Substitutions in a nanobody directed at an SCP2 domain from Phaeocystis antarctica

The target is an SCP2 domain-containing protein from the alga Phaeocystis antarctica, and the sequence used may be a single domain of it. The site centers on the N-terminal helix and takes in nearby helices and loops. The binder is a 116-residue nanobody.

Target sequence: MSVATFESIQVALSADSKLGTKVGGSLQFVLTGGQGGDSTWVVDCKQAKVSRGAGKADCTVTLSEENFLALASGKLQGMQAFMAGKMKVKGNMMLAQKFGALAGPGAPKSKL

Starting binder: EVQLVESGGGLVQAGGSLRLFCAASGFTVSNVLVAWLRQAPGKRREWVALIHADGTIRYADSVKDRFTISRDNAKNTVSLQMNSLKPEDTAIYFCARVEGIRPPLWGQGTQVTVSS

Predicted structure:
């Protein structure tokens, strides 16, 4: 479930360097409530690299796997999730907003 | 309905070649990012080749110079020509429509087995 989404994020970052540059930093996602328990992923948007496991990040976002999938699909808005207490953000919150904007209705679509 | 269907997989000896096809229904392949990924037994799915709507192509280092991705707009397909195949290329191969960080549209996959 979330593994496929992180695979897609890796492909998107590899395909379009401007996506990573827009965010310009690294995020650590701590997903709770998954089938194997908690999982952690690091998305280094500057290096365009997605890795499983804990690591250094400028921003740590903690949320349920269900809420993460909803955010990634655009069914849940990042600011609404944060204000409703569905996700916790530690560190550079601006990076979480920039990353979330990539999934929203205004997400960049390549003419290229 | 919107879907992707992979075909062309099979058994081939090391050093051989194989061509995979990804047929799209319900959307036009030239308007989207299409990627080929593969999943070897016991491993996570990894991307191997991609083609942007604008025609820009990228390859993973492990397949560079051996694999060629191409797009046929008349048939609405994306294909993957695989040359100089190695046993480590054995995997289920998937094509995917990728839209930024949104969940991708996946095909069901086609098995490629490379014997030594």

All structures and effects described here come from comparing computed models of the complex, and none is measured. Numbering is sequential along each chain and follows no antibody scheme. Each trial makes one substitution in the reference, the best binder so far, which is initially the starting design.

Trial 1 makes R102W in CDR3. The arginine hydrogen bonds to the backbone of target S73, A103 and G104, and its own backbone bonds to target S8. After R102W, the binder is predicted to bind more loosely. The variant has no reliable placement on the target. Tryptophan keeps the bulk of arginine but probably cannot reproduce its bonds to the target backbone.

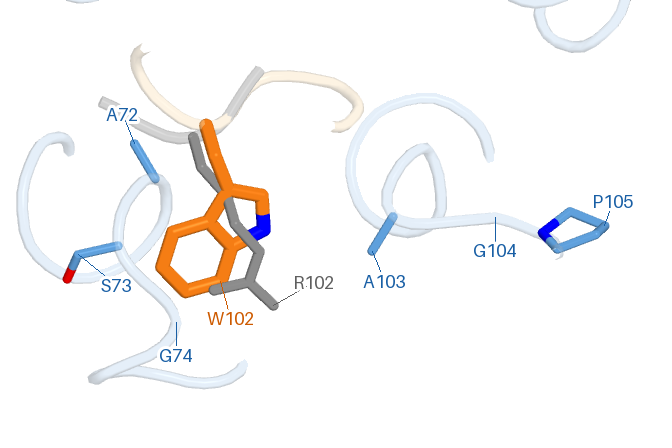
R102W near target S73, A103 and G104, with the old side chain in gray, the new one in orange and target residues in blue. Only one of the repeated predictions is pictured each time, with dashes for its possible hydrogen bonds; the description keeps to bonds found in a majority of the models.

Trial 2 replaces the same hydrogen-bonding arginine with methionine, R102M. In the model, the change seems to hurt, and the binding geometry becomes uncertain. Methionine is long and flexible but donates no side-chain hydrogen bonds, so it too may take up room without compensating for it.

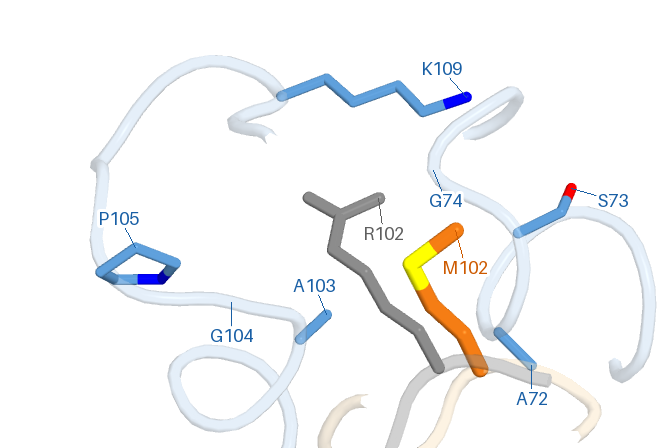
R102M near target S73, A103, G104 and K109.

Trial 3 makes L50Q in CDR2, where the leucine lies against target A15. It seems that L50Q, placed in the reference, is unfavorable to predicted binding. No dependable pose emerges. A polar amide is plausibly a poor partner for the methyl group of alanine.

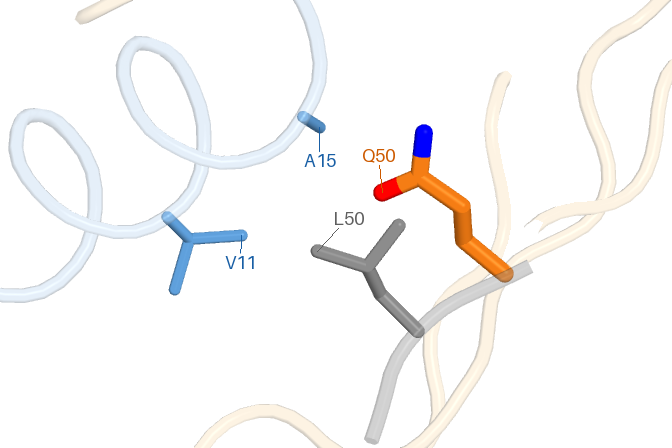
L50Q beside target V11 and A15.

Trial 4 makes I101L in CDR3. The isoleucine nestles among target I9, F99, L102 and A103. After I101L, the binder is expected to bind less tightly, and the model cannot place it with confidence. The two side chains share size and hydrophobicity, which suggests that this nonpolar pocket is sensitive to where the chain branches.

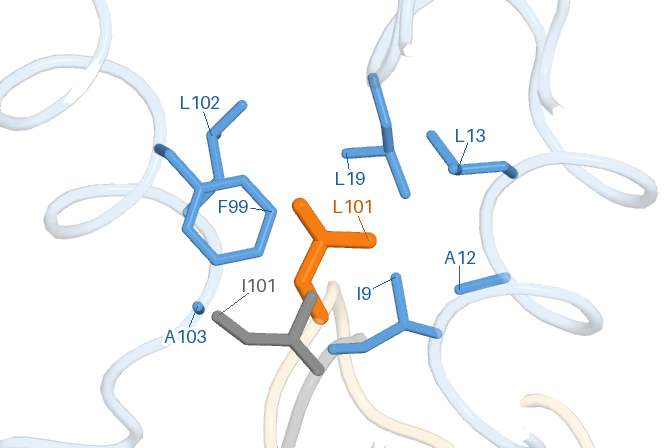
I101L among target I9, L13, F99, L102 and A103.

Trial 5 makes P103N in CDR3, where the proline rests on target S73. The change seems to help predicted binding, and it is carried into the reference. The asparagine hydrogen bonds to target T5. That polar contact may account for the gain, as may the backbone freedom that comes with removing a proline.

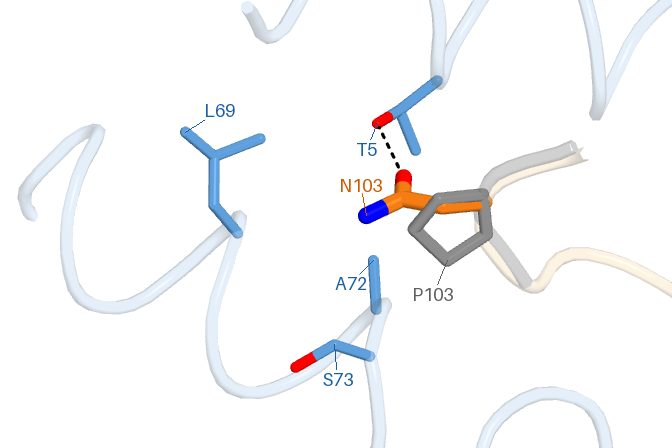
P103N near target T5, A72 and S73.

Trial 6 makes R58H in CDR2. The arginine bonded to the backbone of target S14 in the starting design but only grazes that residue in the current reference. The models indicate that R58H is strongly unfavorable to binding, and they give no clear pose. Histidine may lack the necessary reach, although so light a contact does not explain so large a loss.

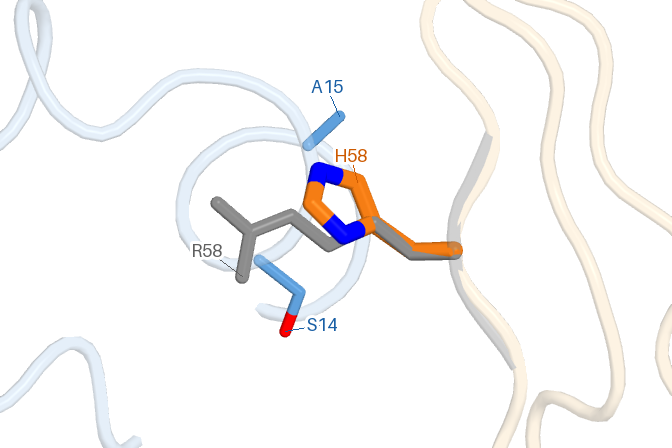
R58H near target S14 and A15, with the variant laid onto the earlier design's pose.

Trial 7 makes V98K in CDR3, where the valine sits against target V11 and A12. After V98K, the binder is predicted to bind far more loosely. Its position on the target is unresolved. A long, charged side chain probably cannot be accommodated against this nonpolar face of the helix.

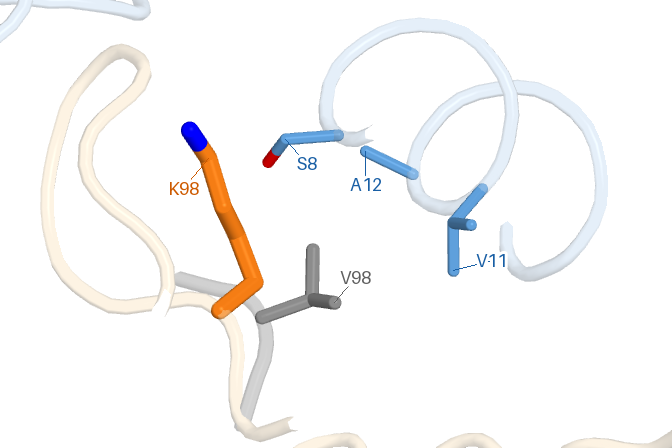
V98K near target S8, V11 and A12, with the variant superimposed on the earlier design's pose.

Trial 8 makes L50F, at a leucine that now contacts both S14 and A15 of the target. The change seems to hurt computed binding, and no trustworthy pose results. Taken with L50Q, this implies that hydrophobicity alone is insufficient and that the size and shape of leucine also matter.

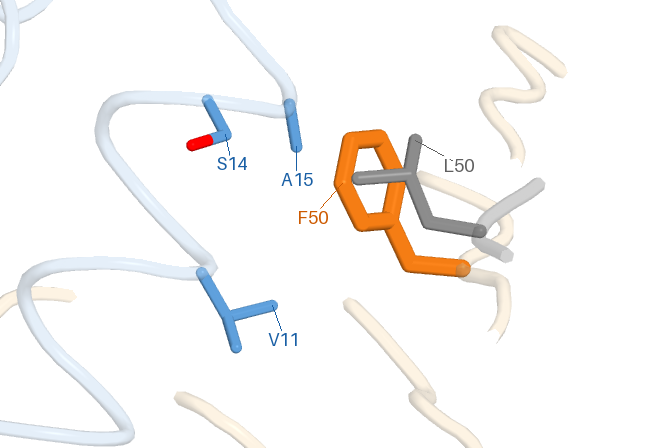
L50F beside target V11, S14 and A15.

Trial 9 makes I101D, again at the isoleucine held among target I9, F99, L102 and A103. It seems that I101D is highly unfavorable to predicted binding. The model finds no convincing arrangement of the complex. Aspartate would give up the hydrophobic packing and bring an unpaired charge to the pocket, which may be why it fares worse than leucine.

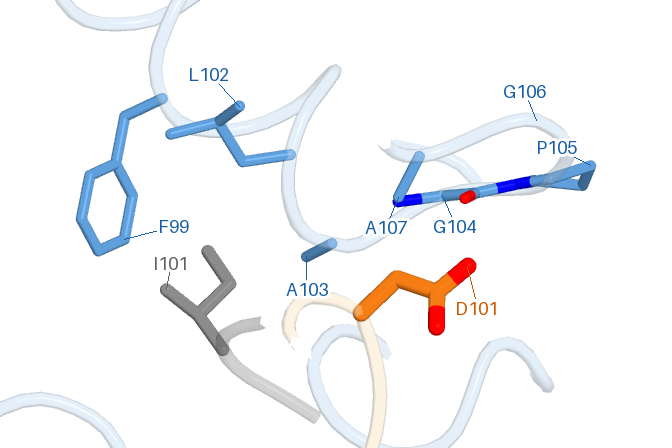
I101D near target F99, L102 and A103, with the variant laid onto the earlier design's pose.

Trial 10 makes S30H in CDR1, where the serine has no consistent contact with the target. After S30H, the binder is predicted to bind about as before, and the reference keeps its serine. The histidine makes no consistent contact either, so the position probably lies outside the interface.

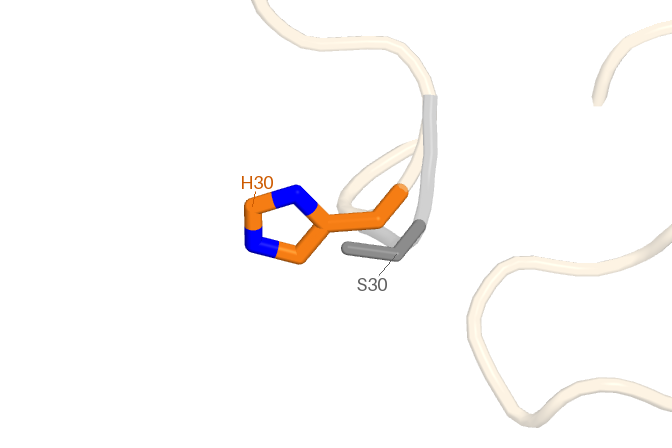
S30H, with no target residue close enough to be drawn.

Trial 11 makes P104F in CDR3, where the proline lies against target S8. The change seems to hurt greatly in the prediction, which offers no reliable pose. Phenylalanine may crowd the target helix, and it also removes the restraint that proline places on the loop.

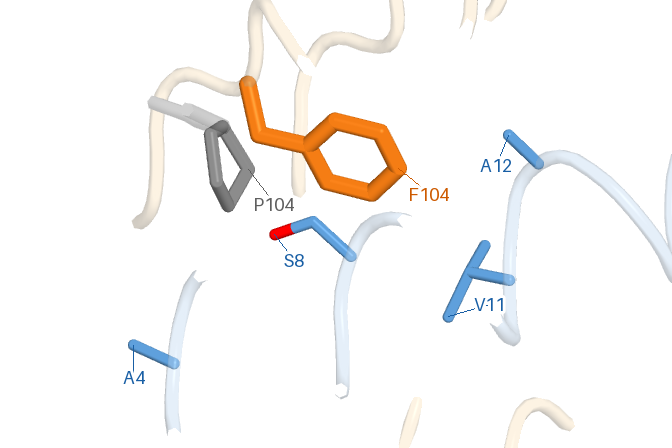
P104F near target A4, S8 and V11.

Trial 12 makes L50P, at the leucine that covers target S14 and A15. The calculation suggests that L50P is very unfavorable to binding, and it leaves the binder's placement in doubt. Beyond losing the fit of leucine, proline may distort the strand leading into CDR2, which would account for a larger penalty than with glutamine or phenylalanine.

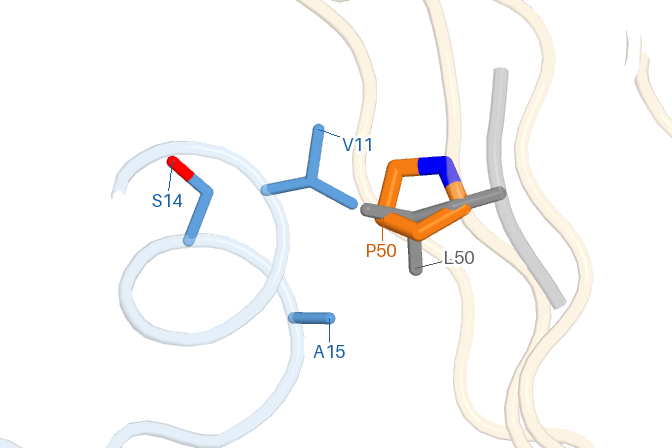
L50P beside target V11, S14 and A15.

Trial 13 makes P104N, at the proline resting on target S8. After P104N, the binder is expected to bind more loosely, with no well-defined pose. The loss is smaller than with phenylalanine. Both results fit a need for the compact, rigid proline ring, with extra bulk adding a further cost.

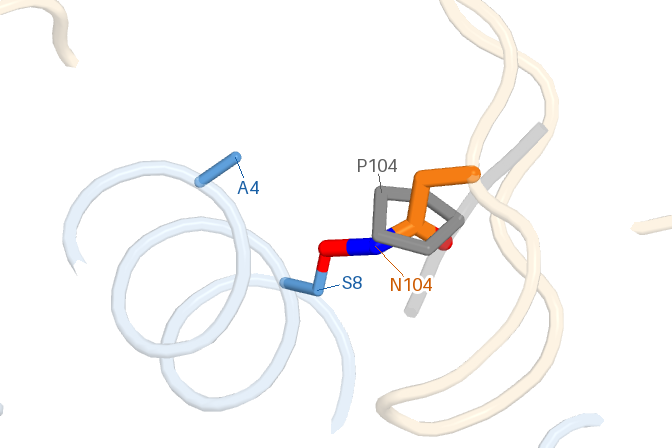
P104N near target A4 and S8.

Trial 14 makes R102G. In the current reference, the arginine's only steady contact is a hydrogen bond from its backbone to target S8. The change seems to help predicted binding greatly, and it joins P103N in the reference. The glycine only brushes target T5, S8, I9 and A72, but the pose shifts: binder E99 now packs against target P105, while binder N103 loses its bond to target T5. Removing the side chain probably lets CDR3 settle into a better fit, which bulky tryptophan and methionine would not allow. Those two were tried before P103N, however, so the comparison is imperfect.

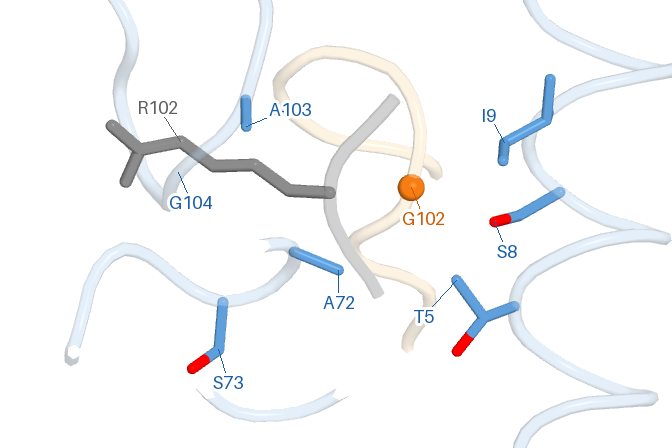
R102G near target T5, S8, I9 and A72.

Trial 15 makes T56D in CDR2, where the threonine makes only marginal contact with target A15. It seems that T56D, placed in the reference, is strongly unfavorable to modelled binding. The aspartate forms a salt bridge with target K111, binder L33 gains contact with target L112, and binder H52 packs against target A15 and bonds to its backbone. Meanwhile, binder L33, L50 and V98 lose their packing on target V11, S14 and S8, respectively. New contacts with the C-terminal tail appear to be a poor exchange for a close fit along the helix.

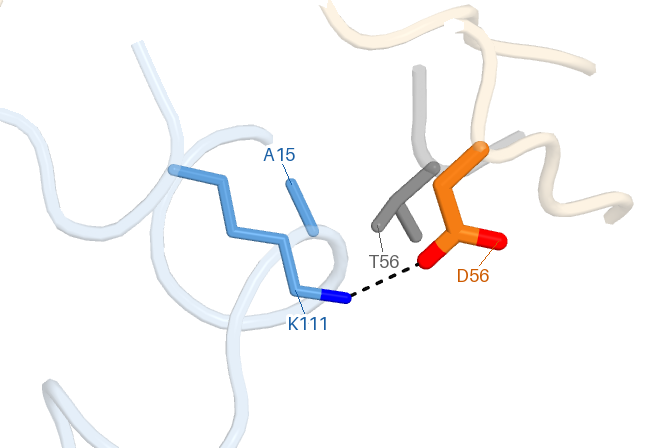
T56D near target A15 and K111.

Trial 16 makes H52N in CDR2, where the histidine only just reaches target A15. After H52N, the binder is predicted to bind more tightly, and this variant becomes the reference. The asparagine lightly touches target A15 and D16. A smaller polar side chain may sit more easily at the end of the helix, but these faint contacts do not establish a cause.

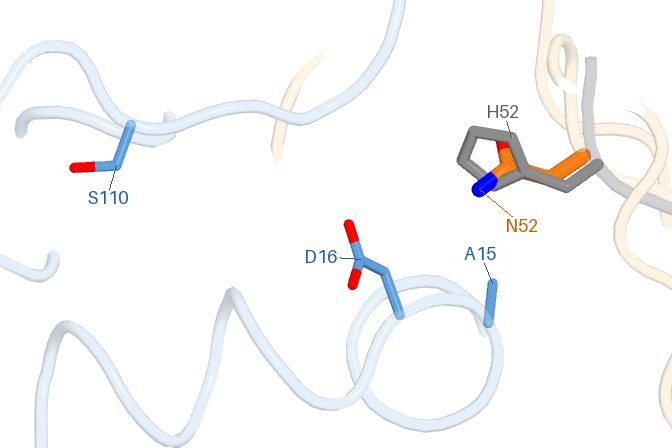
H52N near target A15, D16 and S110.

Trial 17 makes L33I in CDR1. The leucine spans target V11, A12, A15 and P108. The change seems to hurt predicted binding severely. Of those partners, isoleucine keeps only A15. Binder N52 gains a hydrogen bond to the backbone of target A15, but binder I101 loses its backbone bond with target I9 and its packing on target L13. Branching closer to the backbone probably spoils the local fit, with effects that spread to CDR3.

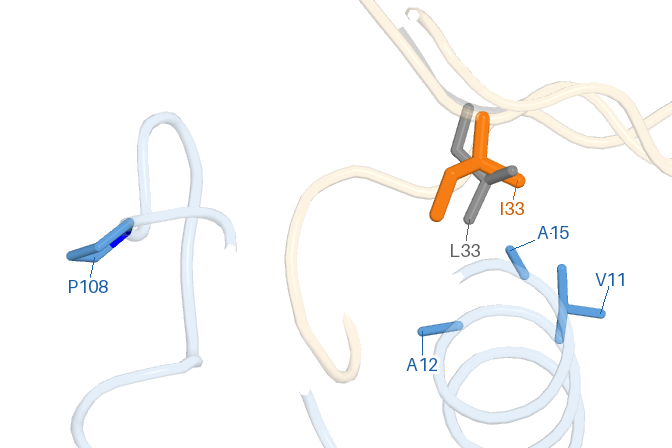
L33I near target V11, A12, A15 and P108.

Trial 18 makes I101E. The isoleucine now packs among target I9, L13, F99 and L102, and forms backbone-to-backbone hydrogen bonds with target I9 and L102. The models indicate that I101E is highly unfavorable to binding, and no credible pose is found. As with aspartate, the likely cause is a carboxylate facing a hydrophobic pocket, which extra length does not remedy.

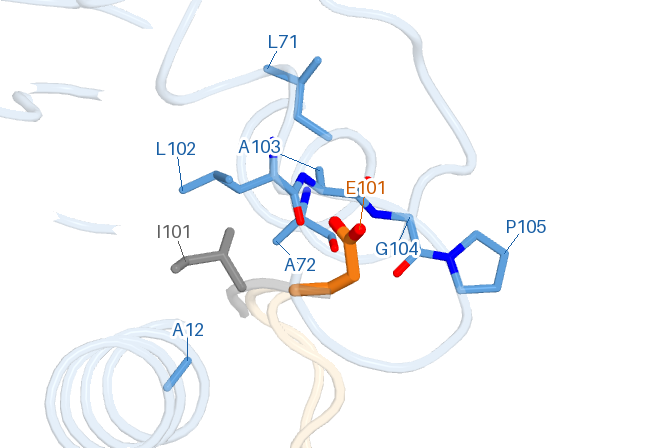
I101E near target A12, L102 and A103, with the variant superimposed on the earlier design's pose.

The best design overall carries H52N, R102G and P103N. It is predicted to bind much better than the starting design, and its interface is modelled with moderate confidence.

Final binder: EVQLVESGGGLVQAGGSLRLFCAASGFTVSNVLVAWLRQAPGKRREWVALINADGTIRYADSVKDRFTISRDNAKNTVSLQMNSLKPEDTAIYFCARVEGIGNPLWGQGTQVTVSS

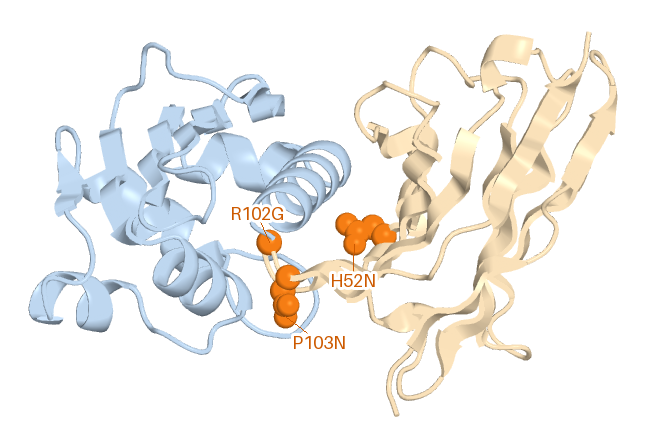
The final complex, with the target in pale blue, the binder in pale orange and side chains that differ from the start as orange spheres.

For this target, the predictions favor closely fitted aliphatic side chains along the N-terminal helix and in the adjoining pocket. Binder I101 occupies the pocket formed by target I9, L13, F99 and L102, while binder L33, L50 and V98 cover the helix from target S8 to A15. Shape matters, since even an exchange of leucine and isoleucine is disfavored at binder positions 33 and 101. The models also prefer proline at binder position 104, against target A4, T5 and S8, and arginine at position 58, bonded to the backbone of target S14. Further contacts, not tested by substitution, include binder W47 on target V11 and S14, a salt bridge from binder R45 to target E7, and backbone bonds from binder G100 to target G104 and G106.

Around this core, the predictions favor glycine at binder position 102 and asparagine at positions 52 and 103. They disfavor charge at binder positions 98 and 101, bulky hydrophobic replacements at 102 and 104, and polar, aromatic or proline replacements at 50. They also disfavor aspartate at binder position 56, where a salt bridge to the target's tail comes with a loss of packing on the helix.